# Designing a minibinder for a fungal calmodulin-dependent protein kinase

A phenylalanine sits among lysines and glutamates on one helix of our target, an oily ring in highly charged surroundings. The target is a calmodulin-dependent protein kinase from Gigaspora margarita, possibly just one domain of it, and its partner is an 84-residue minibinder. All structures and outcomes here are model predictions, not experimental findings.

Target sequence: MDSNKLRKLGYNYHYGIEVEKDEKKAFEYYMKAAELGNAVAINDVGYCYVNGIGVEKDEKKAFEYYMKAAELGNENAINNVGYRYERGNGVGKDEKKSFEYHKKAADMGSRKILQ

Starting binder: SADDAGDIDNELDADGLTASERFLQLSAEASRLGAPSPALDQLLSNFQGIFDYYKAHPGDAEGAEALREAISVLRQANEQLRRQ

Backbone model:
């Protein structure tokens, strides 16, 4: 099963789409997709660690997964890294790095909107 | 001085708003005009991060420039949304 289908299964279990909501299955499928290098799923795993979706909350692991997805160019993850630095969640607070990540994500998003 | 660009809330725009007030107005307008979309939501979240930094560091020229750019992008985005 390819990583996009695995990620979609995670999403469906997360929100109860076509299946009954099951956050533990959501996390498992997001992790399987993330292990295959799917940047969207890697970001979703970070989100799960922030919010305790199918897994115990862990700010340090959340930051770790957001950084992995950000290094793969995922815009959402780049912005999330910015917020982690802004708040000092799972990483030492660094307002200048926060700004740099937010600006990088904004430049990417502006190109999409104004096209 | 030549590098006074960092403190853009000392001036009012043509409609009597500071850059911070203009950003908030345009951001709220984009939310009202746009149908929910991941791209618009992501753009507003990115710009919120820039705004938060500027408010914490109003003398930082890079932050001020980034806020000014966000305002410009939001104006264009809102024009596009009104044409739908």
């Amino acid at each position: 099963m390819d990583s996009n289908k695995l990620r979609k299964l995670g999403y469906n279990y997360h929100y109860g789409i076509e299946v009954e909501k099951d956050e533990k299955k959501a996390f498992e499928y997001y992790m399987k997709a993330a292990e295959l290098g799917n940047a969207v799923a890697i970001n979703d795993v970070g989100y799960c660690y922030v919010n305790g979706i199918g897994v115990e909350k862990d700010e340090k692991k959340a930051f770790e997964y957001y950084m992995k997805a950000a290094e793969l160019g995922n815009e959402n993850a780049i912005n999330n890294v910015g917020y982690r630095y802004e708040r000092g969640n799972g990483v030492g607070k660094d307002e200048k790095k926060s700004f740099e990540y937010h600006k990088k994500a904004a430049d990417m998003g502006s190109r999409k909107i104004l096209q | 001085s030549a590098d006074d660009a960092g403190d853009i809330d000392n001036e009012l725009d043509a409609d009597g708003l500071t850059a911070s007030e203009r950003f908030l107005q345009l951001s709220a307008e984009a939310s009202r005009l746009g149908a929910p979309s991941p791209a618009l939501d992501q753009l507003l979240s990115n710009f919120q991060g820039i705004f938060d930094y500027y408010k914490a560091h109003p003398g930082d020229a890079e932050g001020a420039e980034a806020l000014r750019e966000a305002i410009s992008v939001l104006r264009q985005a809102n024009e596009q949304l009104r044409r739908q």

The binder meets the target mainly through helices 3 and 4. Its Y53, E62 and A66 surround that phenylalanine, target F99, while its L43, V73 and Q76 lie toward the target's C-terminal end. Each design makes one swap in the baseline, the best binder so far.

Design 1. The first swap is Q to R at position 76, on helix 4, where the glutamine rests against target L114. The design ranks higher and becomes the baseline. Arginine touches the same leucine and forms no salt bridge, so the gain may come from its longer hydrocarbon stem covering L114 better.

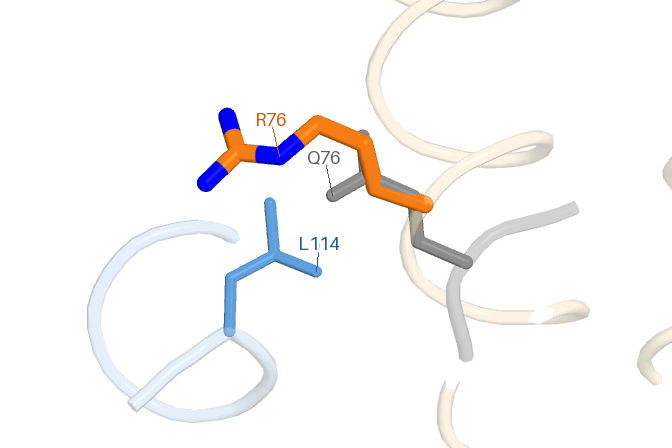
Q to R at position 76 beside target L114, with the old side chain gray, the new one orange and target residues blue. Throughout, dashed lines are the polar contacts of just the one model drawn; the discussion ignores those that don't recur across predictions.

Design 2. That arginine, lying against target L114, is replaced in turn: R to E at position 76. Predicted binding is far weaker. Glutamate still reaches L114, but a carboxylate on a shorter stem is probably a poor neighbor for leucine. Binder Q42 also loses its hydrogen bond to target N76.

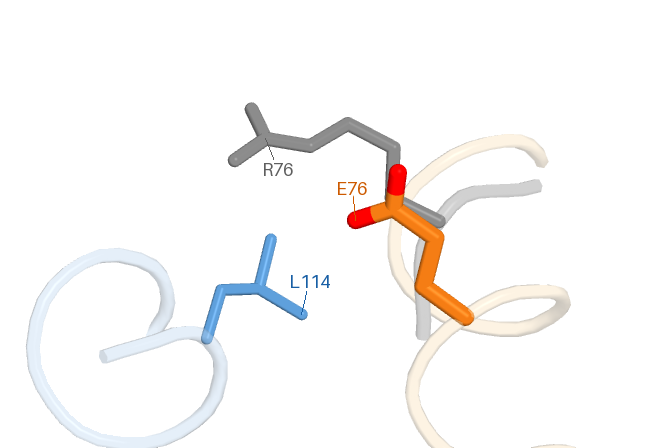
R to E at position 76, with target L114.

Design 3. A to P at position 77 changes a helix 4 residue that only grazes target I113 and L114. It ranks far lower, and the binder can no longer be placed reliably. Proline lacks the backbone NH that a helix needs, so it likely distorts helix 4.

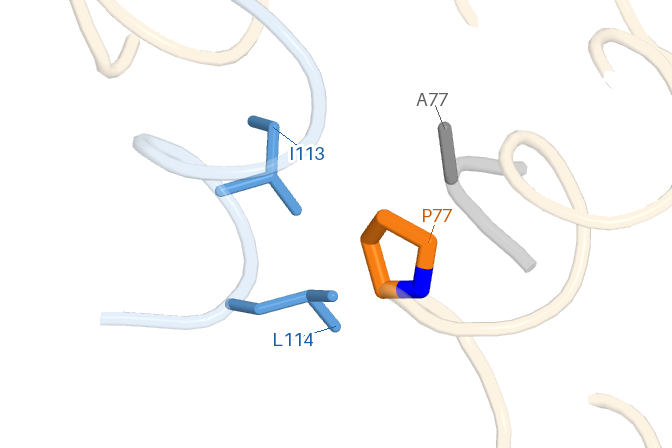
A to P at position 77, with target I113 and L114.

Design 4. Y to F at position 53 removes the hydroxyl from a helix 3 ring nestled against target E95, K96 and F99. The swap is predicted to be harmful. Phenylalanine touches all three, so these contacts do not explain the loss, though a polar tip may suit the charged surroundings better.

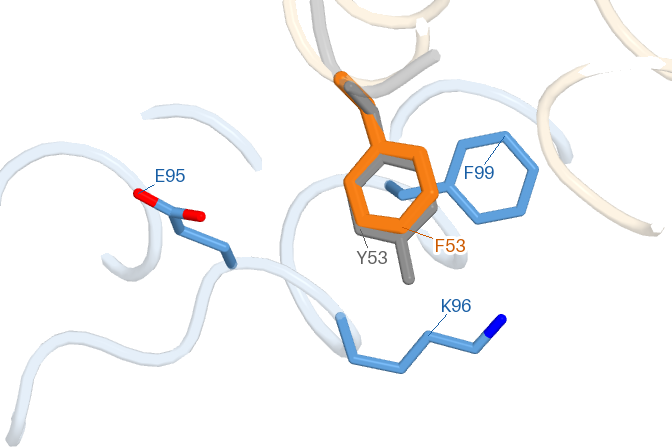
Y to F at position 53, with target E95, K96 and F99.

Design 5. On helix 4, E to A at position 69 removes a glutamate that forms a salt bridge with target K103 but also sits near target D107. The ranking hardly moves, and the baseline stays. Alanine makes no lasting contact; perhaps the lost attraction and the relieved repulsion cancel.

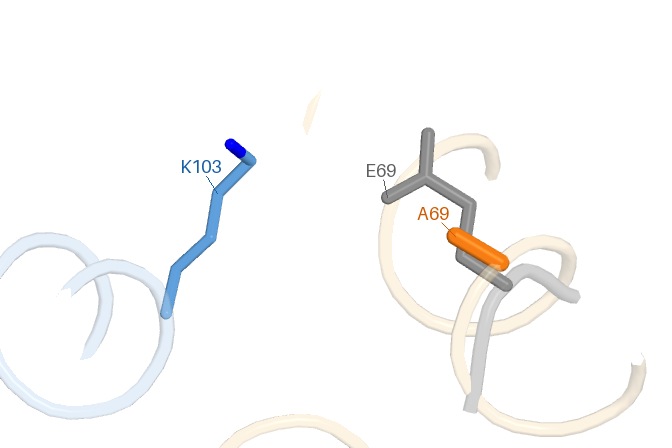
E to A at position 69, with target K103.

Design 6. N to L at position 46 replaces a helix 3 asparagine that hydrogen-bonds to target N79 and H102 and touches A106. This design is predicted to bind much more weakly. Leucine fits against target H102, A105 and A106 but can make neither hydrogen bond, which probably leaves polar groups covered and without partners.

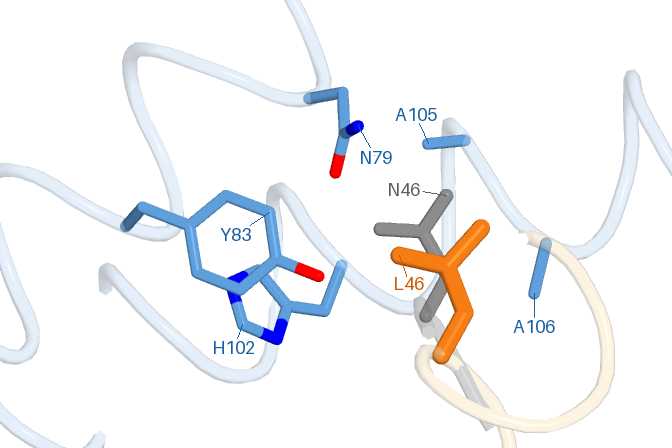
N to L at position 46, with target N79, Y83, H102, A105 and A106.

Design 7. Y to L at position 53 puts a branched side chain where the ring meets target E95, K96 and F99. It ranks far lower, with no dependable bound arrangement. Being hydrophobic is apparently not enough here.

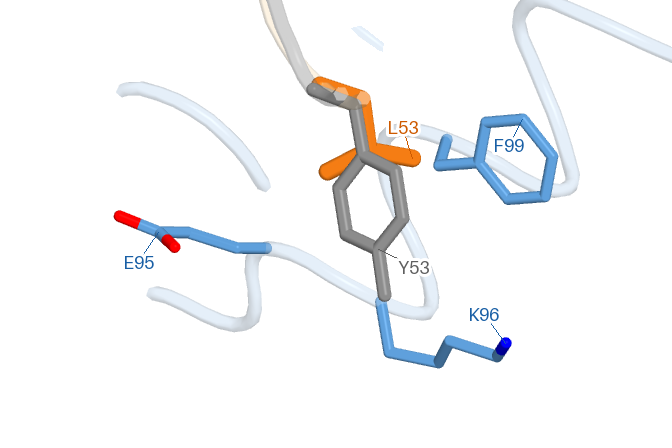
Y to L at position 53, laid onto the baseline's pose, with target E95, K96 and F99.

Design 8. L to R at position 40 adds a charge on helix 3, where leucine only brushes target I113. The swap is predicted to be harmless but brings no gain and is not kept. Arginine makes equally slight contact, suggesting a tolerant spot on the rim.

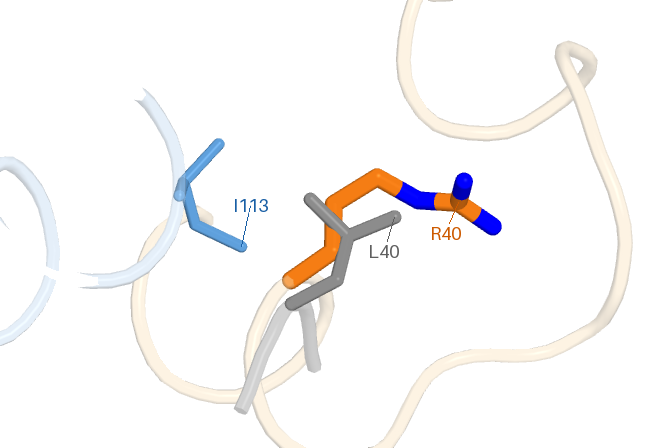
L to R at position 40, with target I113.

Design 9. In the loop between helices 3 and 4, D to Q at position 60 removes a charge paired with target K96. The design ranks about level, so the baseline stands. Glutamine has no steady target partner, but binder E62 also pairs with K96, which may make the lost salt bridge dispensable.

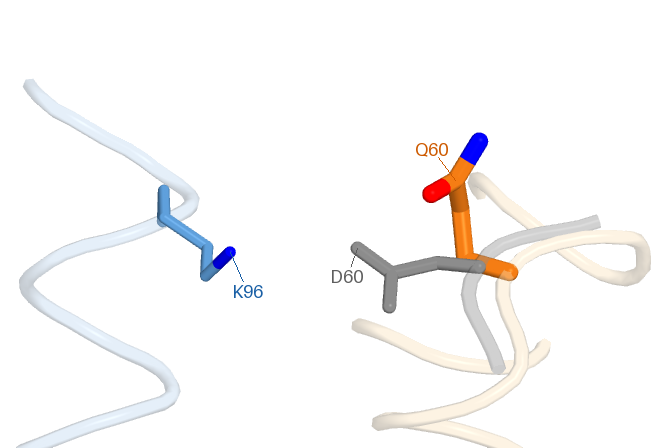
D to Q at position 60, with target K96.

Design 10. Y to H at position 53 offers a smaller, more polar ring to the tyrosine's partners, target E95, K96 and F99. It is predicted to diminish binding sharply, and no convincing complex emerges. Histidine may be too small or too polar to cover this patch.

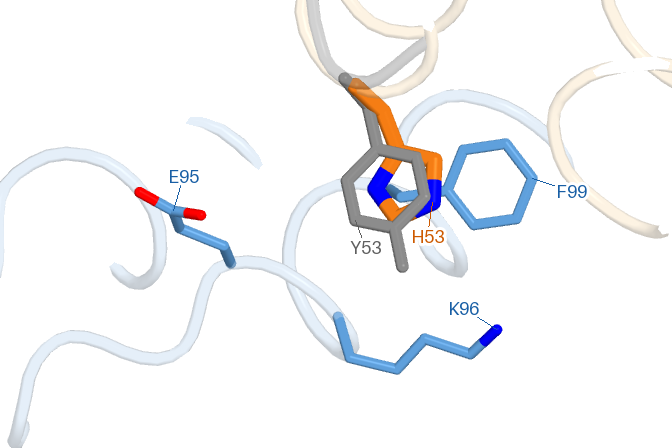
Y to H at position 53, laid onto the baseline's pose, with target E95, K96 and F99.

Design 11. G to R at position 49 adds a side chain on helix 3, where glycine scarcely reaches target H102. The swap is predicted to boost binding and joins R76 in the new baseline. Arginine lies across target Y83, E86 and H102 and forms a salt bridge with E86, despite the like charge of target R87 nearby. It plausibly helps by filling empty space, and replacing glycine may also steady the helix.

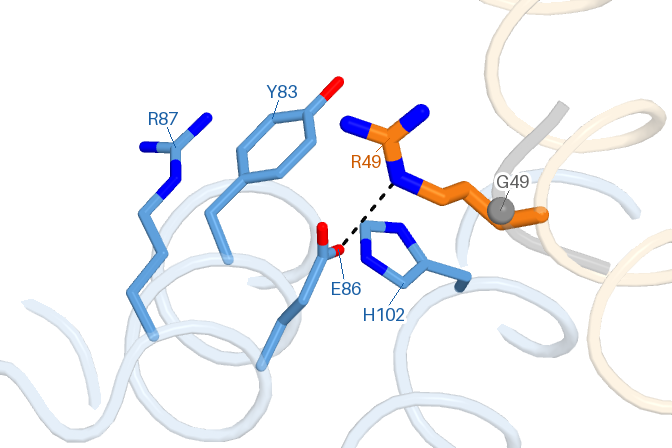
G to R at position 49, with target Y83, E86, R87 and H102.

Design 12. I to M at position 50 alters a helix 3 residue pressed against target F99 and K103. Predicted binding is essentially unchanged, and isoleucine stays. Methionine keeps both contacts, so the exact shape of this hydrophobic side chain seems to have some leeway.

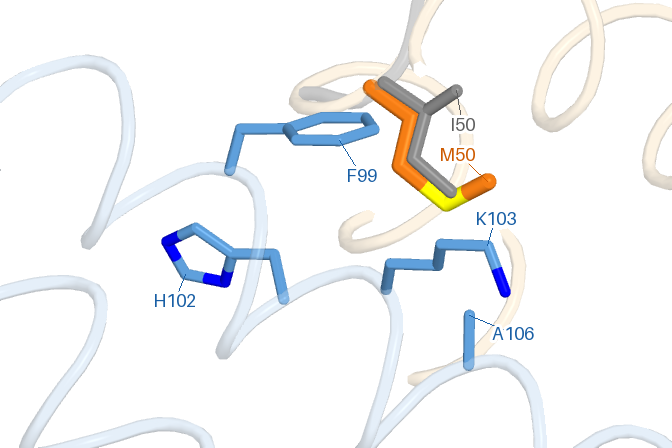
I to M at position 50, with target F99, H102, K103 and A106.

Design 13. L to F at position 40 enlarges the residue that skims target I113. It ranks about the same and is not carried forward. The ring makes fuller contact with I113, but extra packing at this edge appears to count for little.

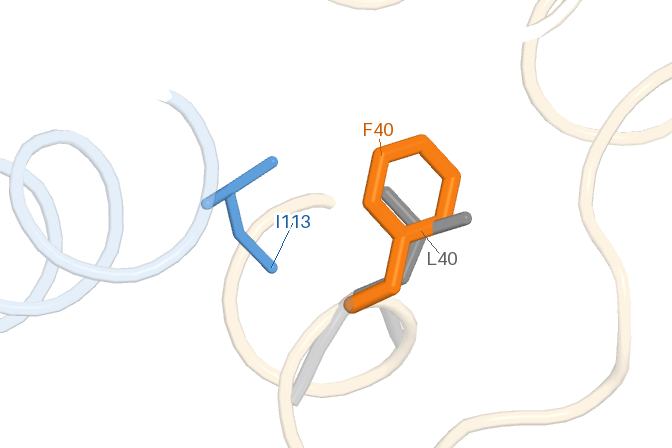
L to F at position 40, with target I113.

Design 14. R to H at position 49 replaces the arginine that covers target Y83 and H102 and pairs with E86. The prediction is neutral, leaving arginine in the baseline. Histidine keeps Y83 and H102 while shedding both the salt bridge and the repulsion from target R87. The bridge therefore looks optional.

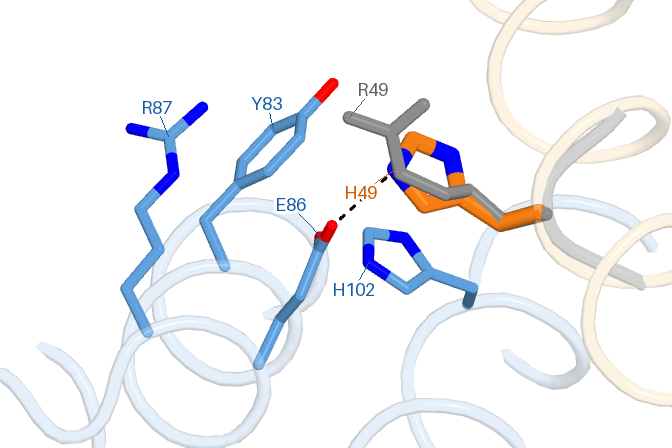
R to H at position 49, with target Y83, E86, R87 and H102.

Design 15. R to Y at position 49 sets a large neutral ring where arginine meets target Y83, E86 and H102. It ranks alongside the baseline without replacing it. Tyrosine touches all three and hydrogen-bonds to E86. With three different side chains faring alike, their shared packing on Y83 and H102 likely matters more than charge.

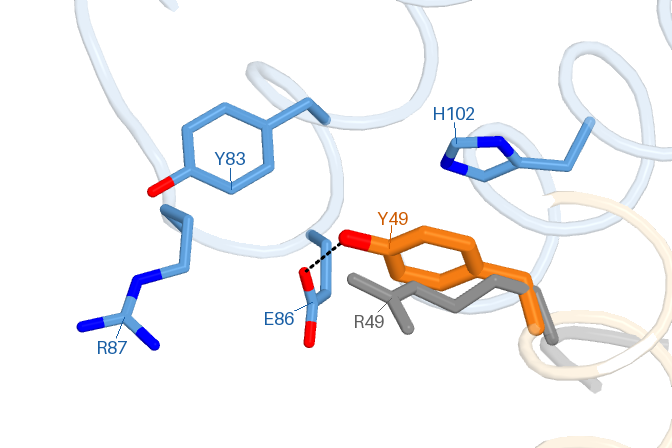
R to Y at position 49, with target Y83, E86, R87 and H102.

Design 16. R to I at position 76 trades the arginine resting on target L114 for pure hydrocarbon. The swap is predicted to be harmless, though arginine is retained. Isoleucine also sits against L114, which suggests that arginine's advantage over glutamine and glutamate lies in nonpolar contact rather than positive charge.

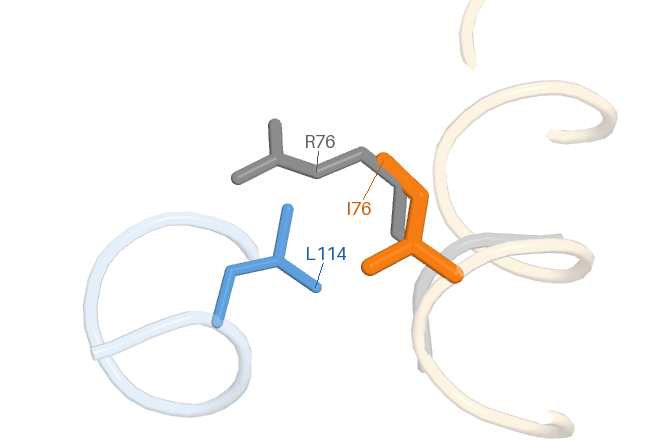
R to I at position 76, with target L114.

Design 17. Y to V at position 53 exchanges the ring against target E95, K96 and F99 for a short, branched side chain. The design ranks far lower, and its placement on the target is uncertain. Valine probably cannot span the surface that tyrosine covers.

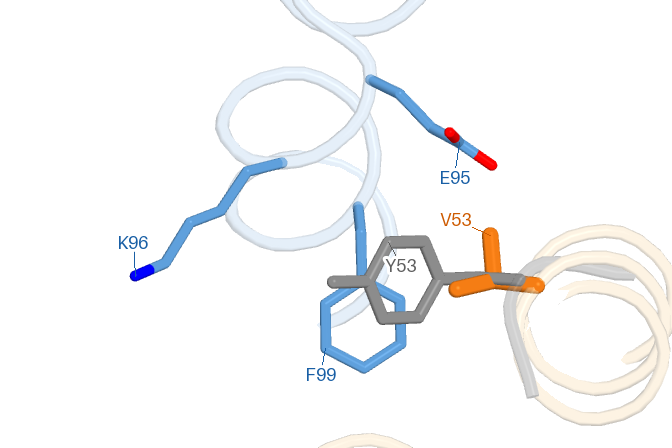
Y to V at position 53, laid onto the baseline's pose, with target E95, K96 and F99.

The best binder overall is design 11, which carries Q to R at position 76 and G to R at position 49. It ranks far higher than the start, and its interface is predicted with confidence.

Final binder: SADDAGDIDNELDADGLTASERFLQLSAEASRLGAPSPALDQLLSNFQRIFDYYKAHPGDAEGAEALREAISVLRRANEQLRRQ

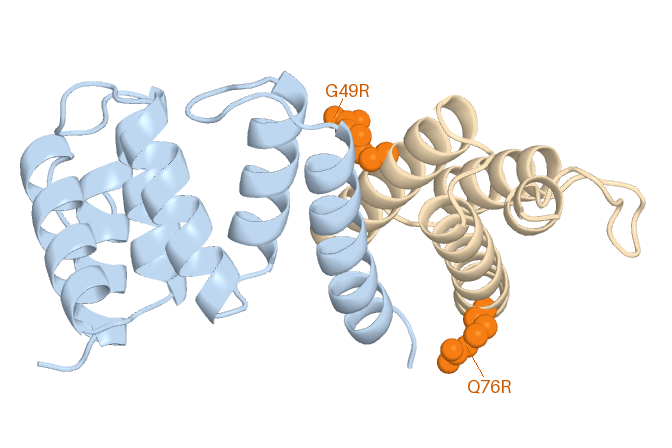
The final complex, with the target pale blue, the binder pale orange and the side chains that differ from the start as orange spheres.

What does this target want? The predictions favor two anchors on the binder's helix 3. One is tyrosine at position 53, against target E95, K96 and F99, where even phenylalanine falls short. The other is asparagine at position 46, hydrogen-bonded to target N79 and H102, although leucine is the only alternative tried. They also favor a sizable side chain at binder position 49 (arginine, histidine or tyrosine) to cover target Y83 and H102, and ample hydrocarbon at position 76 (arginine or isoleucine) against target L114.

Binder position 50 accepts isoleucine or methionine, position 40 is tolerant, and the salt bridges from positions 60 and 69 can each be given up singly at little predicted cost. The predictions argue against smaller side chains at 53, leucine at 46, glutamate at 76 and proline at 77.